Biochemist: How does a small helical protein grip a surface rich in aromatic and aliphatic side chains, with charged groups close by? The target is a Cryptosporidium sulfhydryl oxidase.

Target sequence: MFLNYIKQFFKKISFCENQIKSQDFDFCQETNYPNNACSAQWMLLYCTISSLDEVPSKEALESIRIFISNLPDTCINTTIGDCYTEKVKNSYELLQKFTTRKEFLVWLCLVENQCRENIGLNLKSCRYSQLINRWK

Starting binder: SQRERVLRIIKELMVADAQDPRRIKDVFKKHNITLKELMRLFDEEVATMTEEEQDEAMRDLMRGVNEELAAAQ

Predicted structure:
């Protein structure tokens, strides 16, 4: 536990030290305000999904699936954005089965956490009530 | 000791990271050490530590970080 914890911290430091002037830097600290276009796209994802009805219409579900699938390109050449692009691609069938706001919102948070973990960043809470409180 | 130095540097890095990651470079400059060298020294020290020593070091490290963050309030 100690060894792995410190190794993950070193991974974070290595990543974030090199990202001070990059769009990935907003992921290195807690912020309620996006400092670049890529961070703004992540906020847009959360806000847009959170604005859905709890059980969205068929049309809203189709629109949100298109929205989720087409946003990865706005963060091209960022570490977190490239990770998201891969996760969306691998989640295509799962996303077709979602019928509730909760499924999309929790999924987005879990995907972000997978990408954060890969580079040593702290994980965020994916509890639905907390996500709705934060983003809706 | 070298162990104490390594753990002190890690504590300072964790405090800086929690306050403002831009300060990380200042910690490395203050101690005249690179991340690569710190990682090597850490690996050397961990190799000589028992599981009990590692658990104690983790608790001491977290306590120290929390104390410094609370003091900055």
């Amino acid at each position: 536990m100690f060894l792995n914890y410190i190794k993950q911290f070193f991974k974070k430091i290595s990543f974030c030290e090199n990202q001070i002037k990059s769009q990935d830097f907003d992921f290195c600290q807690e912020t309620n305000y996006p400092n670049n276009a890529c961070s703004a796209q992540w906020m847009l994802l959360y806000c847009t999904i959170s604005s859905l009805d709890e059980v969205p219409s068929k049309e809203a579900l189709e629109s949100i699936r298109i929205f989720i699938s087409n946003l990865p390109d706005t963060c091209i050449n960022t570490t977190i954005g490239d990770c998201y692009t891969e996760k969306v691609k691998n989640s295509y069938e799962l996303l077709q089965k979602f019928t509730t706001r909760k499924e999309f919102l929790v999924w987005l948070c879990l995907v972000e956490n997978q990408c954060r973990e890969n580079i040593g960043l702290n994980l965020k809470s994916c509890r639905y009530s907390q996500l709705i409180n934060r983003w809706k | 000791s070298q162990r104490e130095r390594v753990l002190r540097i890690i504590k300072e890095l964790m405090v800086a990271d929690a306050q403002d990651p831009r300060r990380i470079k200042d910690v490395f400059k203050k101690h005249n050490i690179t991340l690569k060298e710190l990682m090597r020294l850490f690996d050397e020290e961990v190799a000589t530590m028992t599981e009990e020593e590692q658990d104690e070091a983790m608790r001491d490290l977290m306590r120290g970080v929390n104390e410094e963050l609370a003091a900055a309030q």

Structural biologist: It has to match shape as well as chemistry. At the start, its four helices mainly meet target Phe2, Tyr5, Phe9, Phe10 and Ile13. Every structure and outcome here is a prediction, with no binding measured. Each step mutates the parent sequence, meaning the best binder so far.

Biochemist: What about phenylalanine in place of Asp17 and alanine in place of Met39?

Structural biologist: Asp17 forms a salt bridge with target Lys12 and touches Phe9 and Ile13; Met39 meets target Phe10. The predicted gain is large, and both mutations stay. The pose shifts: Phe17 contacts target Phe9, Ile13, Tyr33, Pro34, Ala40 and Met43, and binder Pro21 gains a backbone hydrogen bond to Tyr33. Ala39 still reaches Phe10. Burying a ring probably outweighs the lost salt bridge, though the mutations aren't separated.

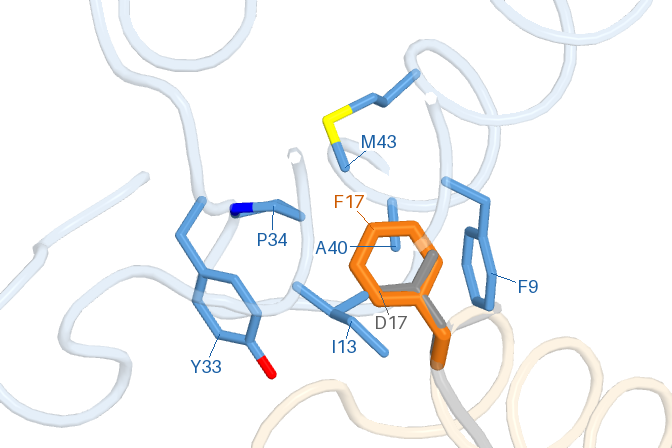
Phenylalanine in place of Asp17 near target Phe9, Tyr33 and Met43, overlaid on the new pose, with the old side chain gray, the new orange and target residues blue. Throughout, dashed lines are the polar contacts of just the one model drawn; the text counts only contacts that most of the models share.

Biochemist: And methionine in place of Gln54, with isoleucine in place of Leu61?

Structural biologist: Gln54 rests on target Phe2, Leu61 on target Tyr5. The variant ranks far worse, and no reliable complex emerges. Isoleucine branches near the backbone and may fit poorly, but there are no contacts to check.

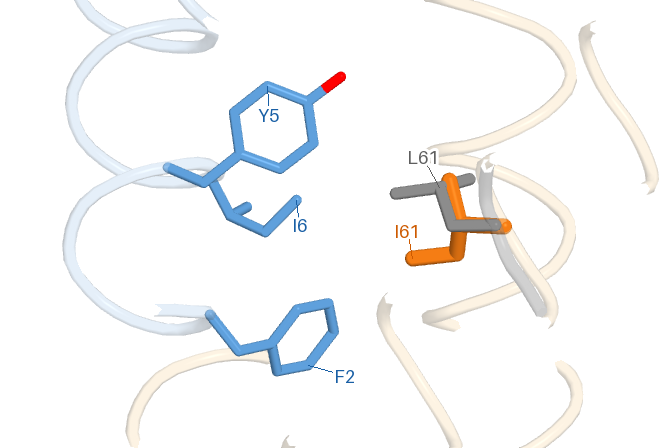
Isoleucine in place of Leu61, overlaid on the parent's pose near target Phe2, Tyr5 and Ile6.

Biochemist: Valine in place of Pro21 and phenylalanine in place of Leu38?

Structural biologist: Besides its hydrogen bond, Pro21 nestles against target Tyr33, Pro34, Asn36 and Ala40. Leu38 meets target Phe10. Predicted affinity is much lower. Val21 only grazes Tyr33, while Phe38 keeps Phe10. Proline's compact ring may be what fits that loop.

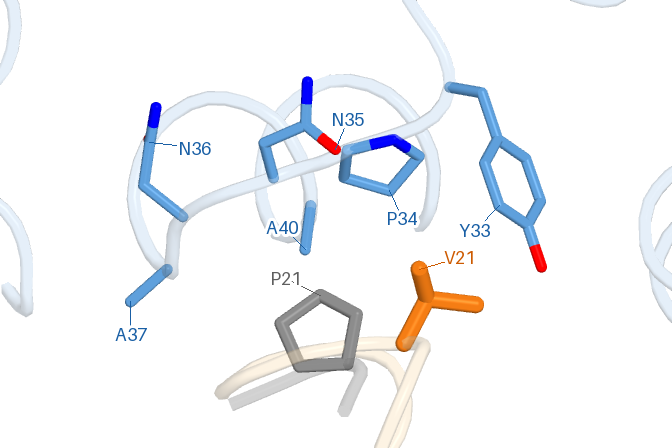
Valine in place of Pro21 beside target Tyr33, Pro34 and Asn36.

Biochemist: Valine in place of Ile24, plus isoleucine in place of Arg59?

Structural biologist: Ile24 brushes target Ile13 and Tyr33; Arg59 lies against target Glu59 and Ser63. The predicted loss is large, and the binder's placement becomes uncertain. Removing a positive charge beside a glutamate could contribute.

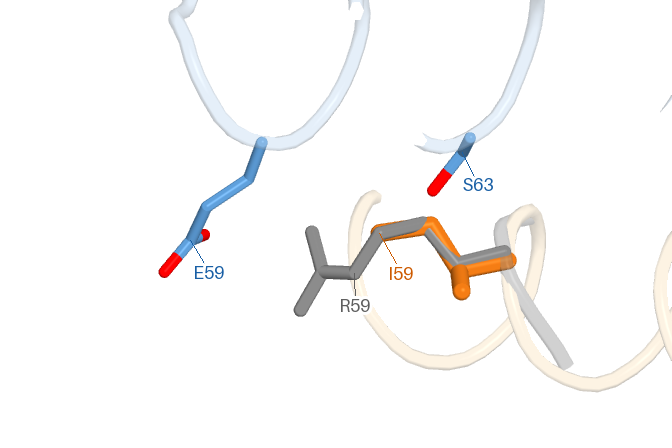
Isoleucine in place of Arg59, overlaid on the parent's pose near target Glu59 and Ser63.

Biochemist: What happens with isoleucine in place of Phe42 and phenylalanine in place of Val46?

Structural biologist: Phe42 spans target Phe2, Leu3, Ile6 and Phe10, and Val46 touches that same Leu3. This ranks far worse. Ile42 keeps only Ile6 and Phe10, while Phe46 covers Phe2 and Leu3. The same residues are reached, but contacts drop elsewhere, suggesting that moving the ring disturbs the fit.

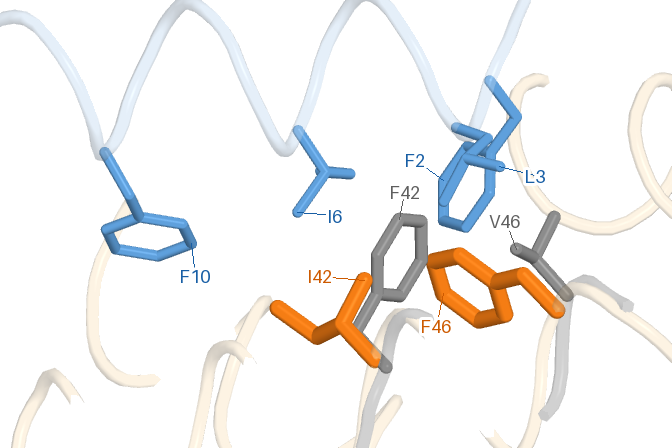
Isoleucine in place of Phe42 and phenylalanine in place of Val46, with target Phe2, Leu3, Ile6 and Phe10.

Biochemist: Valine in place of Ile24 again, now with asparagine in place of Leu38?

Structural biologist: Ile24 has its light contacts, and Leu38 sits on target Phe10. Predicted affinity is far lower, with no dependable pose. A polar amide probably suits that ring poorly, although Val24 now appears in two losses.

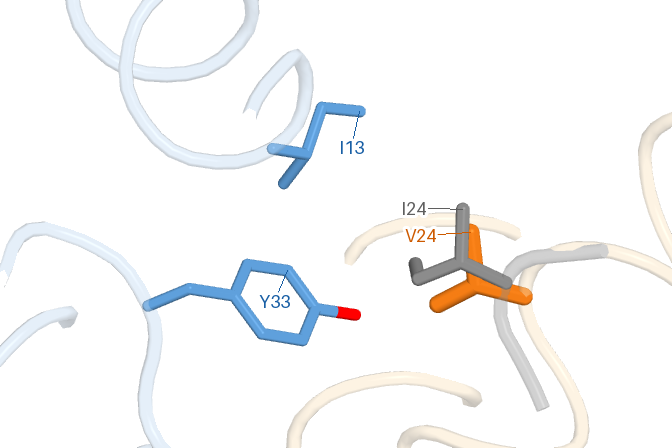
Valine in place of Ile24, overlaid on the parent's pose near target Ile13 and Tyr33.

Biochemist: Phenylalanine in place of Lys25 and glutamate in place of Asp43?

Structural biologist: Lys25 has no consistent partner, and Asp43 pairs with target Lys7. Predicted affinity is higher, so both join the parent sequence. Binder Phe25 reaches target Ile20, and Glu43 keeps the salt bridge while also lying against the lysine. Either addition could help.

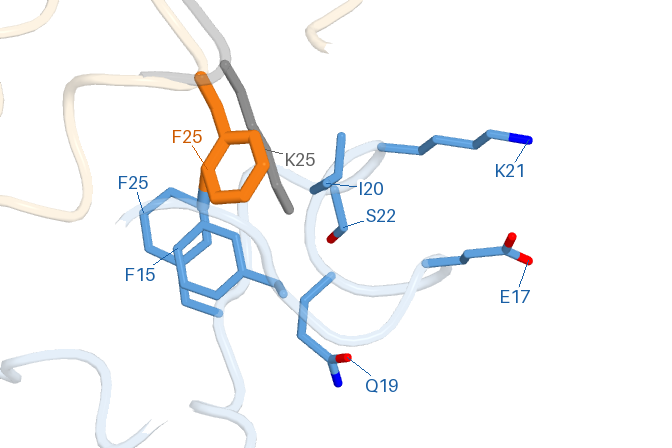
Phenylalanine in place of Lys25 near target Ile20, Lys21 and Phe25.

Biochemist: Tyrosine in place of Phe42, with phenylalanine in place of Met58?

Structural biologist: Phe42 now covers target Phe2, Leu3 and Ile6; Met58 touches target Met1, Phe2, Tyr5 and Ser51. The pair ranks worse. Yet Tyr42 hydrogen-bonds to the backbone of Phe2 and Leu3, and Phe58 trades Ser51 for Thr48 and Leu52. The contacts don't explain the loss, though burying a hydroxyl can be costly.

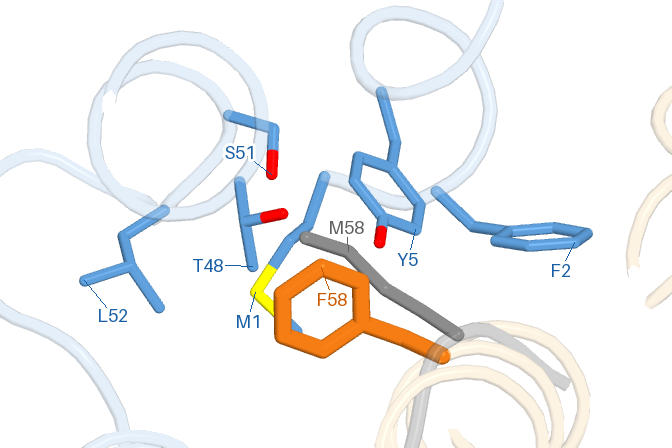
Phenylalanine in place of Met58 among target Phe2, Tyr5, Thr48 and Leu52.

Biochemist: How about tyrosine in place of Met14, tryptophan in place of Met58 and valine in place of Leu61?

Structural biologist: Met14 touches target Tyr5, Phe9 and Leu44, Met58 sits as before, and Leu61 skims target Phe2, Tyr5 and Ile6. There is a large predicted loss. Tyr14 gives up Tyr5, Trp58 loses Met1 and Ser51, and Val61 has no lasting contact. Flexible methionines may fit here better than rigid rings.

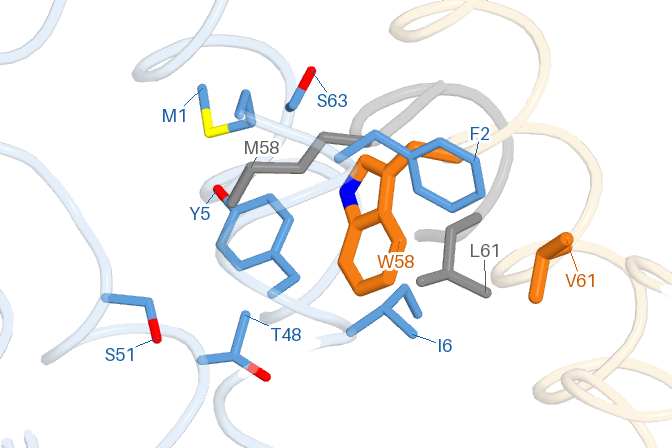
Tryptophan in place of Met58 and valine in place of Leu61, near target Phe2, Tyr5 and Thr48.

Biochemist: Arginine in place of Phe25, valine in place of Leu38 and tyrosine in place of Arg59?

Structural biologist: The old residues contact target Ile20, Phe10, and Glu59 with Ser63, respectively. The variant ranks much worse and has no trustworthy placement. Three contact sites change together, so the cause is unresolved.

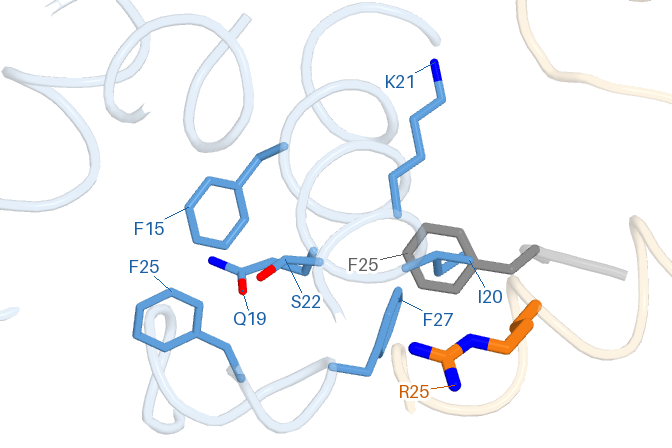
Arginine in place of binder Phe25 near target Ile20, Lys21 and Phe25.

Biochemist: Arginine in place of Gln2, serine in place of Ala57 and isoleucine in place of Val65?

Structural biologist: Gln2 has no regular partner, Ala57 touches target Phe2, and Val65 meets target Phe67. This brings a predicted gain, and all three carry forward. Their partners are unchanged, so the reason is unclear; isoleucine's extra carbon might cover Phe67 better.

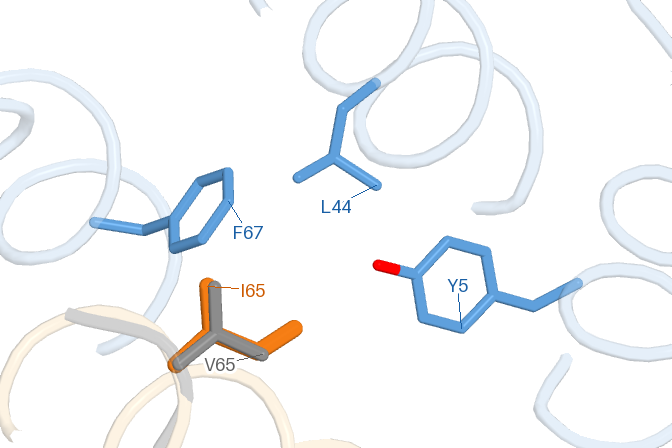
Isoleucine in place of Val65 near target Tyr5, Leu44 and Phe67.

Biochemist: Isoleucine in place of Pro21, methionine in place of Phe42 and valine in place of Leu61?

Structural biologist: Pro21 holds the target's Tyr33 loop, Phe42 covers target Phe2, Leu3 and Ile6, and Leu61 meets target Tyr5. Predicted affinity is far lower. Ile21 touches only target Cys16, Met42 swaps Phe2 for Phe10, and Val61 makes glancing contacts. Binder Phe17 also loses Ile13 and Tyr33, so proline may help seat it.

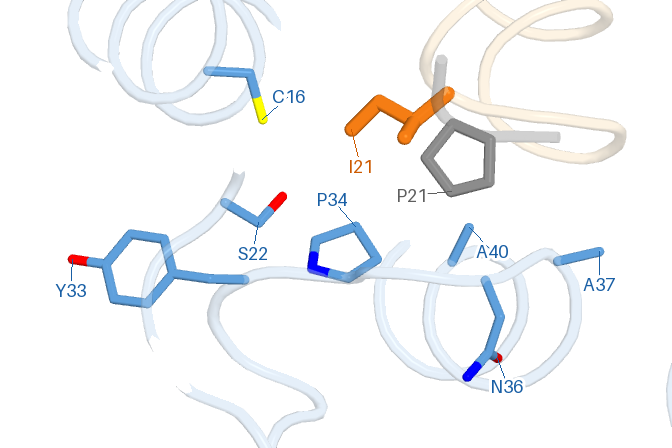
Isoleucine in place of Pro21, with target Cys16, Tyr33 and Pro34.

Biochemist: Alanine in place of Phe17 and valine in place of Asn66?

Structural biologist: Phe17 fills the patch between target Phe9, Tyr33 and Met43. Asn66 touches target Phe67 and Asn70 and hydrogen-bonds to the Phe67 backbone. The result ranks far worse. Ala17 retains only Phe9, and Val66 keeps its neighbours without the hydrogen bond. Both losses plausibly matter.

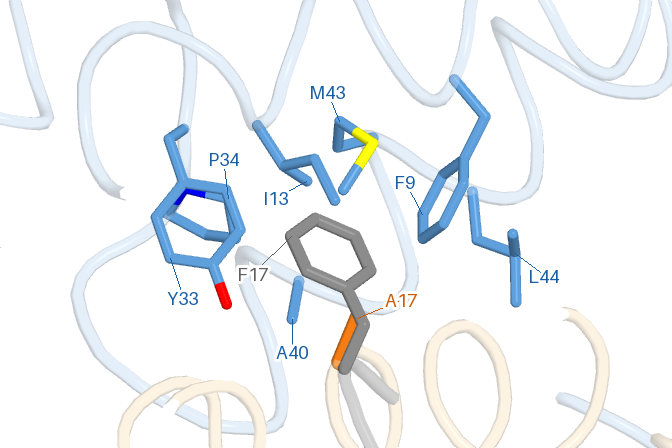
Alanine in place of Phe17, with target Phe9, Tyr33 and Met43.

Biochemist: Lysine in place of Arg22, tyrosine in place of Phe42 and phenylalanine in place of Leu61?

Structural biologist: Arg22 lies on target Phe25, while Phe42 and Leu61 sit against the target's first helix. A large predicted loss follows. Lys22 scarcely reaches Phe25, and Tyr42 and Phe61 each touch only target Ile6. The bulkier pair may crowd this region; the earlier Tyr42 hydrogen bonds are absent.

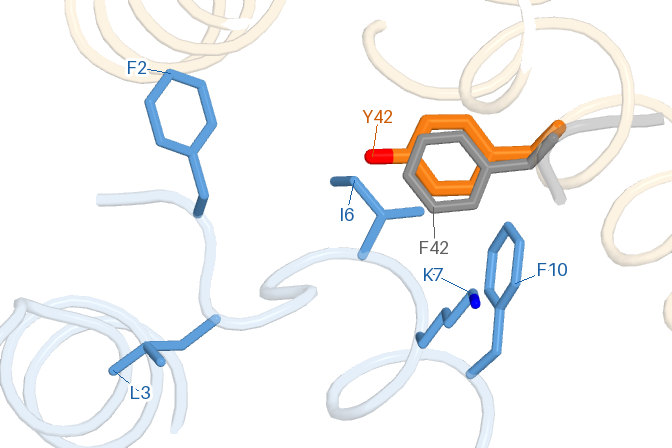
Tyrosine in place of Phe42 near target Phe2, Leu3 and Ile6.

Biochemist: Tyrosine in place of Leu7 and tryptophan in place of Met62?

Structural biologist: Leu7 touches target Phe2; Met62 meets target Thr48, Ser63 and Phe67. Predicted affinity is much lower. Tyr7 keeps Phe2, and Trp62 hydrogen-bonds to target Tyr5, but it loses Ser63 and binder Leu61 loses Tyr5. The large ring may displace neighbouring packing.

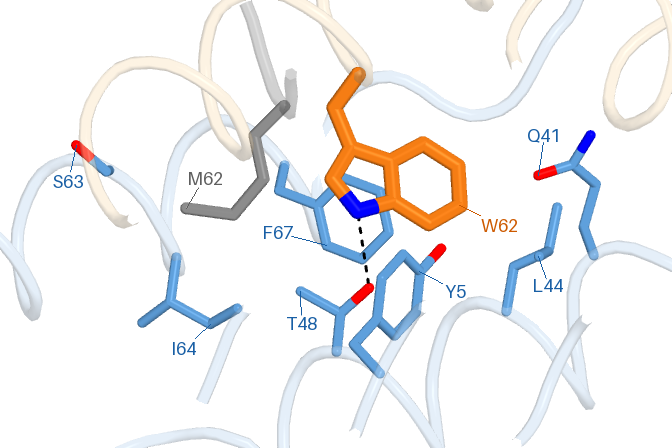
Tryptophan in place of Met62 among target Tyr5, Thr48 and Phe67.

Biochemist: Lysine in place of Leu7 and aspartate in place of Phe25?

Structural biologist: The old residues rest on target Phe2 and Ile20, respectively. This ranks far worse. Lys7 finds no stable partner, and Asp25 sits near target Glu17. Lost nonpolar contact and repulsion between like charges are the likely costs.

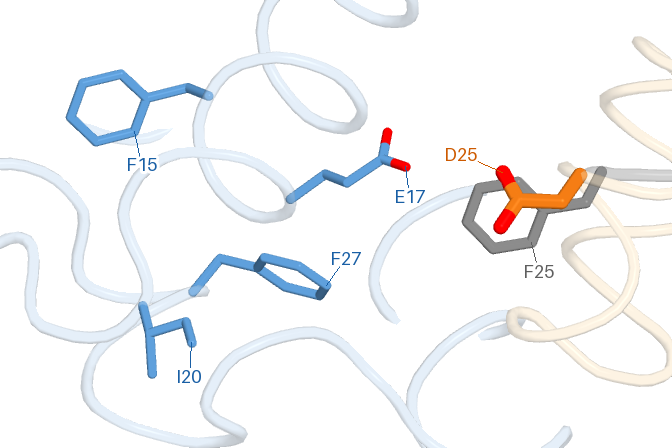
Aspartate in place of binder Phe25 near target Glu17 and Ile20.

Biochemist: Which design comes out best overall?

Structural biologist: The parent sequence carrying Arg2, Phe17, Phe25, Ala39, Glu43, Ser57 and Ile65. It ranks far better than the start, with a confidently predicted interface.

Final binder: SRRERVLRIIKELMVAFAQDPRRIFDVFKKHNITLKELARLFEEEVATMTEEEQDESMRDLMRGINEELAAAQ

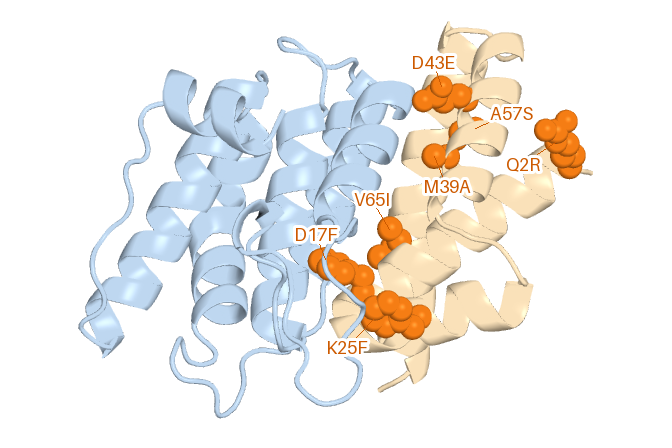
The final complex, with the target pale blue, the binder pale orange and side chains that differ from the start as orange spheres.

Biochemist: So what does this target want from a binder?

Structural biologist: The predictions favor closely fitted nonpolar packing, though mutations always come in groups, so individual preferences are inferences. Binder Phe17 fills the patch by target Phe9 and Tyr33, Pro21 fits the adjoining loop, and binder Phe25 covers target Ile20. Along the target's first helix, they favor phenylalanine at binder position 42, leucines at 7, 38 and 61, and methionines at 14 and 58. Binder Met62, Ile65 and Asn66 meet target Phe67, the asparagine adding a hydrogen bond, while Arg22 and Arg59 lie against target Phe25 and Glu59.

The predictions disfavor variants with branched replacements for Pro21, alanine at 17, charge at 25, or rings replacing the interface methionines. New hydrogen bonds from Tyr42 or Trp62 do not rescue their variants, so the fit of the surrounding side chains appears to matter more.